User: The target is a phosphoribosyltransferase from the Terrabacteria group, and the binder is a 72-residue minibinder.

Target sequence: MRPVEAESWRYSVAVPATEKDHVSWEDLAAMVADLAEQVRGEYDVLLVITRGGLVPGGMLAYQLGIRNILVAAVEYYDEHGRPGPSPTFLQFPADPLLRGQRVLIVDEVWDSGTTIHAVTERVRQAGGLPTTAVLHYKPAHSSVPGEPDHHVVATDRWVVYPFKNGA

Starting binder: SLELWKRIAEELQKLDEDQAPRVYAAAFNALEAKEAGDERPLSEIYDEYKDEPETDASRMMRKLLEDFDEEQ

Folding the sequences together gives this model.
Amino acid sequence: MRPVEAESWRYSVAVPATEKDHVSWEDLAAMVADLAEQVRGEYDVLLVITRGGLVPGGMLAYQLGIRNILVAAVEYYDEHGRPGPSPTFLQFPADPLLRGQRVLIVDEVWDSGTTIHAVTERVRQAGGLPTTAVLHYKPAHSSVPGEPDHHVVATDRWVVYPFKNGA
Amino acid sequence: SLELWKRIAEELQKLDEDQAPRVYAAAFNALEAKEAGDERPLSEIYDEYKDEPETDASRMMRKLLEDFDEEQ
Repeated sequence: MRPVEAESWRYSVAVPATEKDHVSWEDLAAMVADLAEQVRGEYDVLLVITRGGLVPGGMLAYQLGIRNILVAAVEYYDEHGRPGPSPTFLQFPADPLLRGQRVLIVDEVWDSGTTIHAVTERVRQAGGLPTTAVLHYKPAHSSVPGEPDHHVVATDRWVVYPFKNGA
Repeated sequence: SLELWKRIAEELQKLDEDQAPRVYAAAFNALEAKEAGDERPLSEIYDEYKDEPETDASRMMRKLLEDFDEEQ
């Protein structure tokens, strides 16, 4: 019998499409602990996707004992420098830091999945071995192939996190 | 501790997209060094990782860590 997840009661409440799911700091800590339990195995690098991944990624790295935390930041532009479809890595680790490494990629949510997909592909291009972990997964919103390797909650609602503005 | 993460998150909310990751990485490295047995104050360890020249954002994070050190 799988242990009853301490947070299963949080997933049983239906929230209307116009309402938001609020994550408290205590909820966040419990979700990170759940994610830490899921990501069995050893990782050399934890790669956080900014900005949403910074706090949960730091908490996760701390819990897993991973000392090598690196950062990826992606923005999307057109050929004229305005918002558009082309990803630009504003920050990303140099390839030698990833080559041959087991890389745990962390963000708070897979909504469209475009950023985490781009980061995953870039880690592969560097010769790294990516695994993806998120707190929330929105399969109905996803516009890229695949799904996160690990997630705590699947939802279609807007999520309000304690580490973001408006929390 | 959860309290420190709350303070870090609040400070990061004030930063733009290009500064938040840099300030965060420096703060995290200081936390990791402290956990690994470095006995220096967090703010002193942070000084080794922060960007040069020091920005206002980095100075505010340094102050946060210094205040946390003094509360311990």

What is the site like?

Expert: Target helices supply W25, L54, V55, G58, M59 and Y62, strands add I69, V71 and E75, and loops carry R51, R67 and F163. All structures and binding outcomes here come from a structure prediction model, and none is measured.

User: What do the binder mutations K6L and F28E do together?

Expert: The start has no reliable placement on the target, so neither old residue has assignable contacts. Predicted binding is reduced. The candidate cannot be placed reliably either, leaving the drop unexplained, and the start remains the running best.

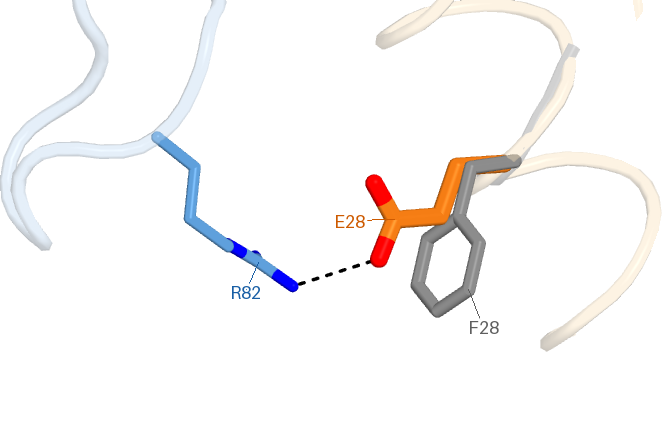
F28E near target R82, with the old binder laid onto the new pose, the old side chain gray, the new one orange and the target blue. Here and below, any dashes link polar atoms that lie close in one sampled model; some don't hold up in repeat predictions, and the text doesn't count them.

User: What about E17T with E32M?

Expert: These glutamates, in a loop and helix 2 respectively, also lack assignable contacts. Predicted affinity increases, and both mutations carry forward. Binder T17 grazes target R51 and E75, while M32 rests against target Y62 and R67. Methionine plausibly suits that aromatic ring, but neither mutation can be credited alone.

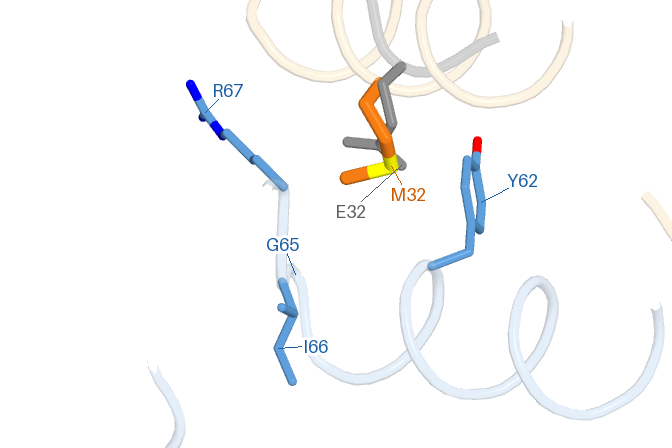
E32M with target Y62, G65, I66 and R67.

User: And L2D, in helix 1?

Expert: Binder L2 lies against target W25. Predicted affinity is far lower, and the candidate has no dependable pose. A short, charged aspartate is probably a poor cover for tryptophan's ring.

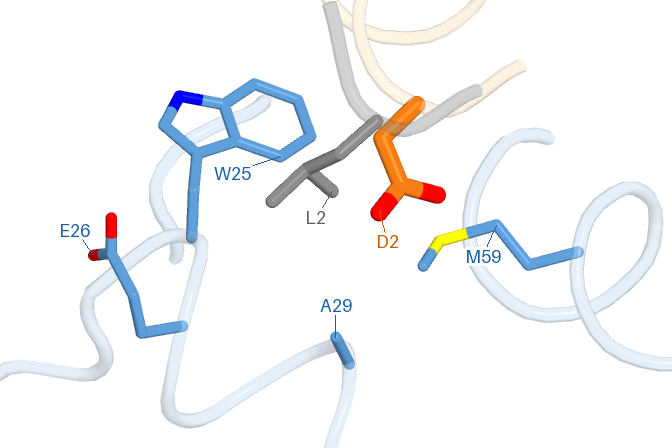
L2D with target W25, E26, A29 and M59.

User: How does K6I fare?

Expert: In the running best, K6 of helix 1 also leans on target W25. The mutation is predicted to destabilize the complex greatly, and no clear placement remains. Lysine's long, flexible chain may fit along the ring in a way branched isoleucine cannot.

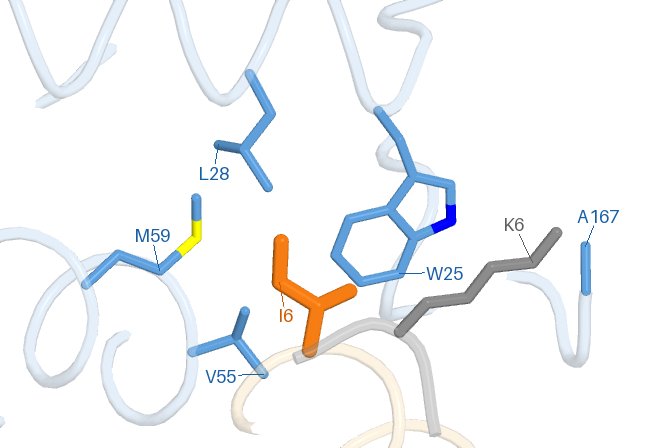
K6I laid onto the earlier design's pose, with target W25, L28, V55 and M59.

User: What happens with T17D?

Expert: The binder's loop threonine only brushes target R51 and E75. Predicted binding is improved, making this the running best. D17 forms a salt bridge with R51, which apparently outweighs having the like charge of E75 nearby.

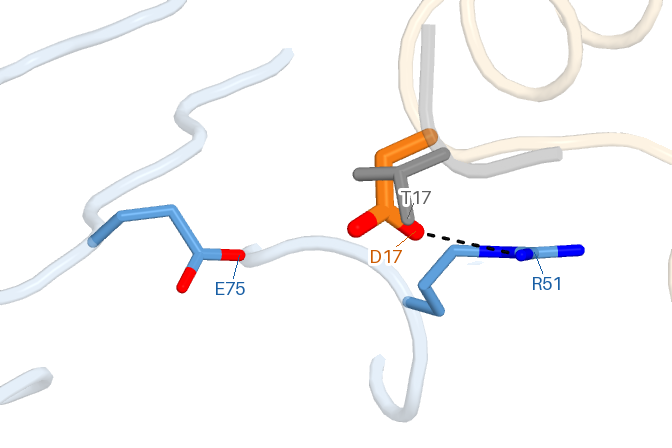
T17D with target R51 and E75.

User: And K6L on its own?

Expert: Binder K6 still contacts target W25. Predicted affinity decreases sharply, and the pose becomes uncertain. Since isoleucine fares similarly, hydrophobicity alone seems insufficient here; lysine's reach or charge may matter.

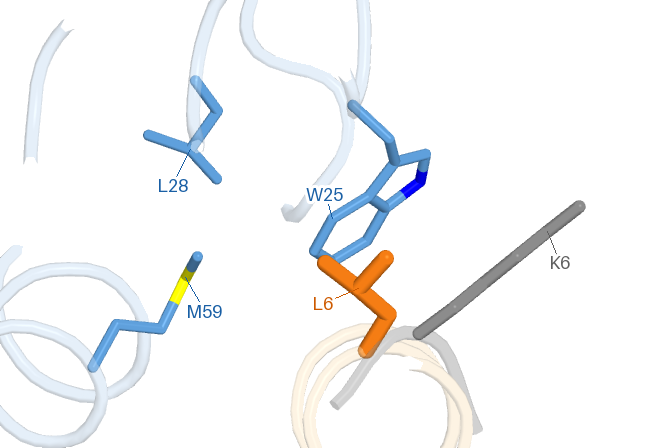
K6L laid onto the earlier design's pose, with target W25, L28 and M59.

User: What does A20Q do?

Expert: A20, in binder helix 2, sits against target R51. Predicted affinity is lower, so alanine stays. Q20 touches target R51 and L54, but binder L12 loses its backbone hydrogen bond to R51. The larger side chain may nudge the arginine out of position.

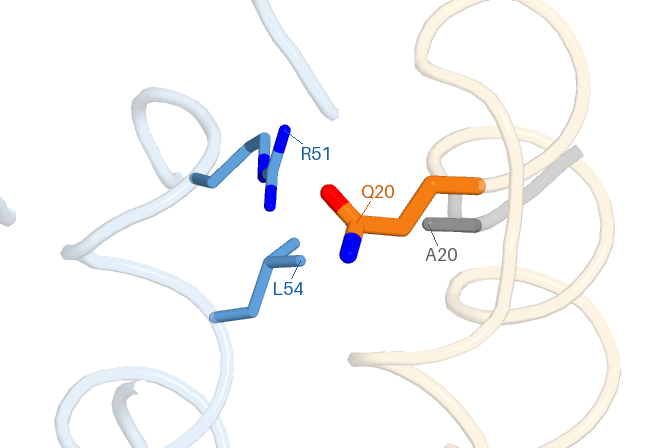
A20Q with target R51 and L54.

User: How about L12Q with A36W?

Expert: L12, in binder helix 1, makes that backbone bond to target R51, and A36, in helix 2, just reaches target R67. Predicted binding is greatly reduced, with no trustworthy pose. Losing leucine could disturb the helix's packing, or tryptophan could crowd R67, but the two effects cannot be separated.

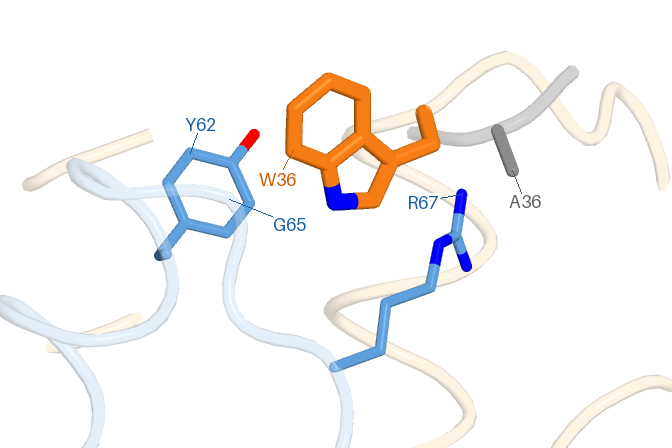
A36W laid onto the earlier design's pose, with target Y62, G65 and R67.

User: And Y24V?

Expert: Y24, in binder helix 2, hydrogen-bonds to the backbone of target L54 and G58 and presses against L54 and I69. The mutation is predicted to destabilize the complex and is dropped. V24 touches only L54, while binder F28 gains contact with target L54 and loses A61. Valine is probably too short to fill the ring's space.

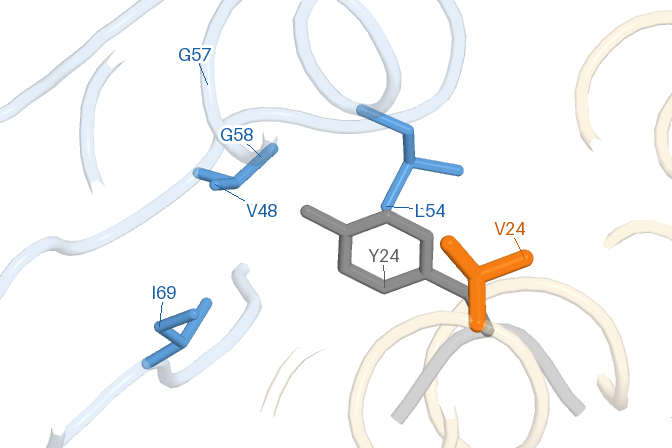
Y24V with target V48, L54, G57, G58 and I69.

User: What about W5L?

Expert: W5, in binder helix 1, covers target G58 and M59. Predicted affinity is much lower, and the binder's position is unresolved. Glycine leaves the target helix exposed, and a broad ring likely covers it better than leucine does.

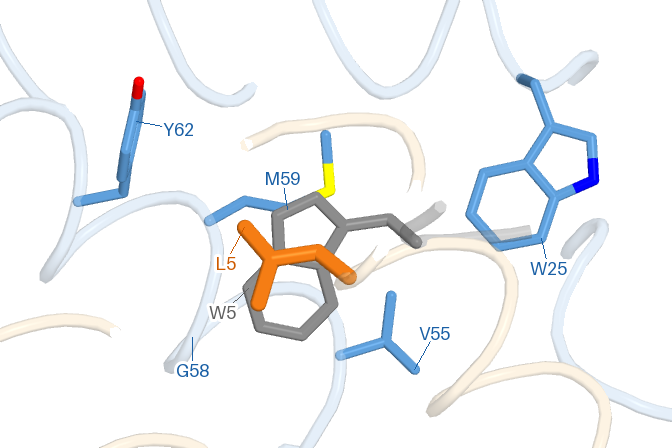
W5L with target W25, V55, G58, M59 and Y62.

User: What follows from E35I?

Expert: E35, in binder helix 2, lies against target Y62 and hydrogen-bonds to it. Predicted affinity decreases steeply, leaving no reliable pose. Isoleucine's side chain cannot form that hydrogen bond, which may account for the loss.

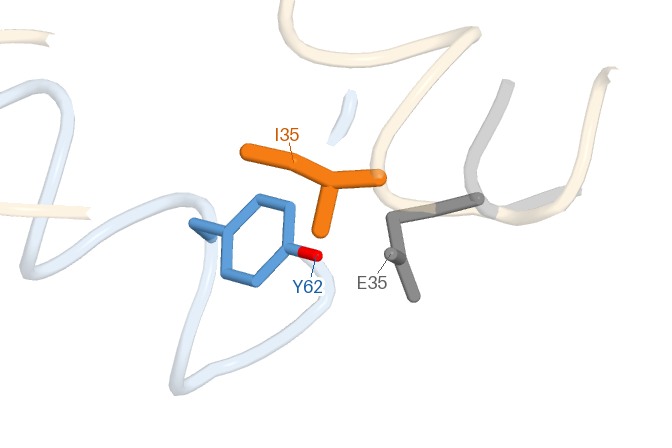
E35I laid onto the earlier design's pose, with target Y62.

User: And E11L?

Expert: E11, in binder helix 1, has no consistent contact with the target. Predicted affinity is higher, and the candidate becomes the running best. L11 has no lasting contact either, so the interface does not explain the gain.

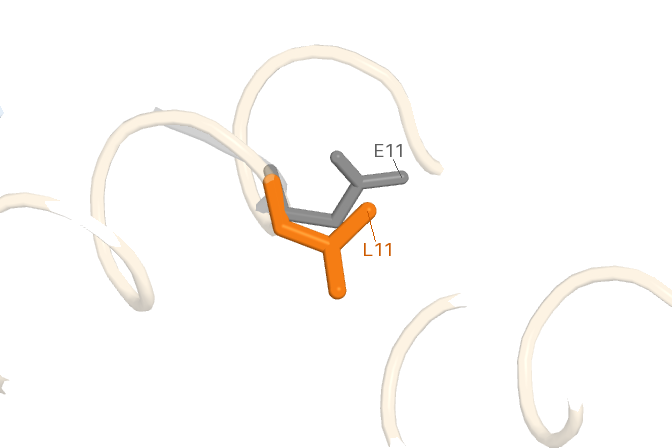
E11L, with no target residue close enough to be drawn.

User: How does W5L fare with L11 in place?

Expert: Binder W5 still rests on target G58 and M59. Predicted binding is again greatly reduced, without a settled pose. The apparent need for a large ring persists in this background.

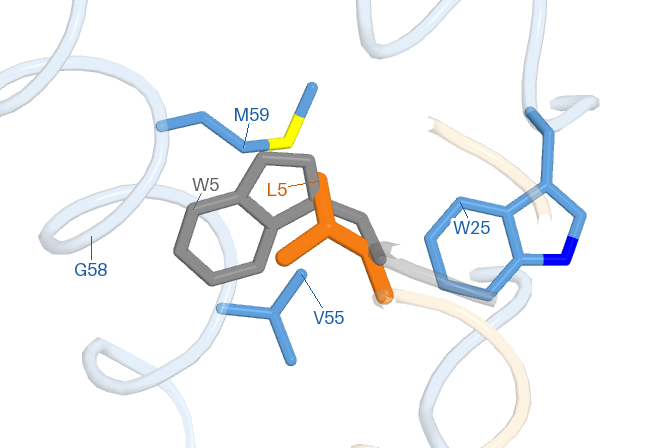
W5L with target W25, V55, G58 and M59.

User: What does A25L do?

Expert: A25, in binder helix 2, makes no persistent target contact. The mutation is predicted to stabilize the complex and carries forward. L25 reaches target I69 and V71, while binder Y24 gives up its contact with I69. Leucine probably covers a hydrophobic strand surface that alanine is too short to reach.

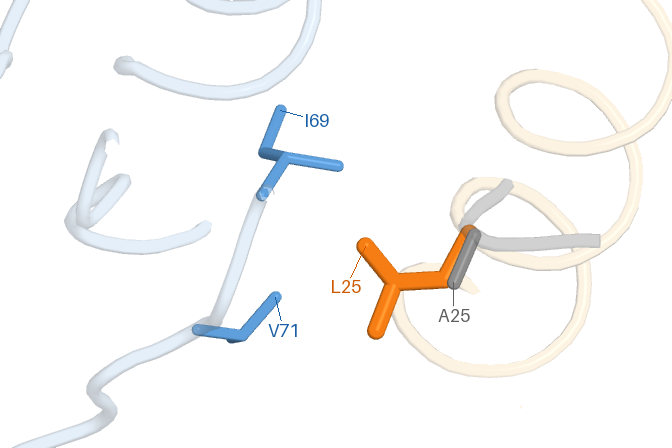
A25L with target I69 and V71.

User: What about Y24F with A36E?

Expert: Binder Y24 touches target L54 and hydrogen-bonds to the backbone of L54 and G58, while A36 skims target R67. Predicted affinity increases, and both mutations join the running best. F24 gives up the hydrogen bonds but nestles against target L54, V55 and G58, and E36 forms a salt bridge with R67. Binder W5 and F28 gain contact with target Y62, and binder P21 picks up target L54 as L12 loses it. Nonpolar packing, charge pairing or both could be responsible.

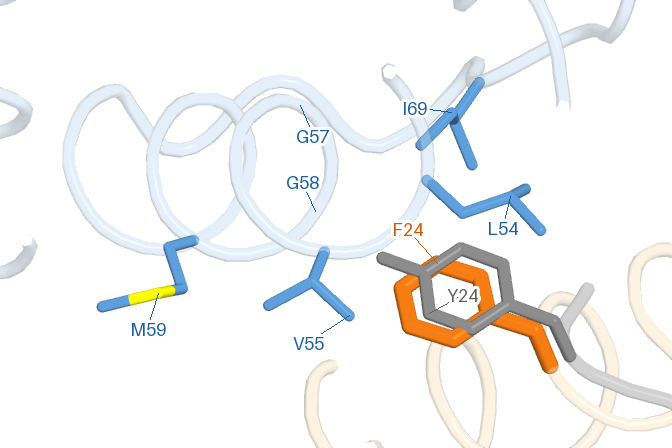
Y24F with target L54, V55, G58, M59 and I69.

User: And Q13M?

Expert: Q13, in binder helix 1, hydrogen-bonds to the backbone of target F163. Predicted binding is essentially unchanged, so the running best keeps glutamine. M13 lies along target F163, K164 and N165, but the bond to F163 goes, as does binder D16's backbone hydrogen bond to target R51. The added packing may roughly offset those losses.

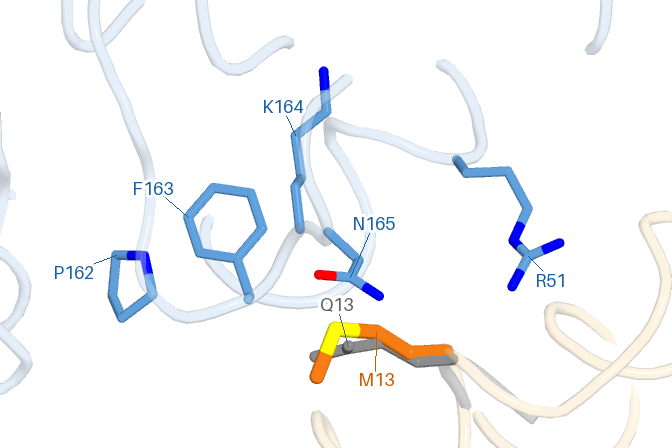
Q13M with target R51, P162, F163, K164 and N165.

User: Which design is best overall?

Expert: It is the candidate carrying E11L, E17D, Y24F, A25L, E32M and A36E relative to the start. Its predicted binding is greatly improved, and its interface is modelled with confidence.

Final binder: SLELWKRIAELLQKLDDDQAPRVFLAAFNALMAKEEGDERPLSEIYDEYKDEPETDASRMMRKLLEDFDEEQ

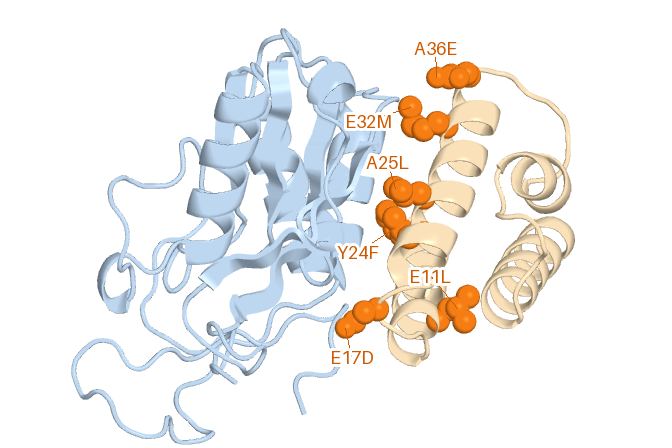
The whole final complex, with the target pale blue, the binder pale orange and side chains that differ from the start as orange spheres.

User: What does this target want from a binder?

Expert: The predictions favor aromatic side chains at binder positions 5, 24 and 28, covering the target helix from L54 to Y62. Beside them, binder L2, K6 and A9 meet target W25, L25 covers target I69 and V71, and L31 and M32 lie against target Y62.

Around that core, they favor matched polar partners. Target R51 takes an aspartate at binder position 17 and hydrogen bonds from the backbone of L12, L15 and D16, with a small alanine alongside at 20. Target R67 pairs with binder E36 and hydrogen-bonds to N29 and Y49. Binder E35 bonds to target Y62, and binder Q13 to the backbone of target F163, though methionine does about as well there. Support for F24, M32 and E36 comes only from paired mutations.

The predictions argue against aspartate at binder position 2, smaller aliphatic residues in place of the rings at 5 and 24, leucine or isoleucine at 6, a longer side chain such as glutamine at 20, and trading the hydrogen-bonding glutamate at 35 for isoleucine.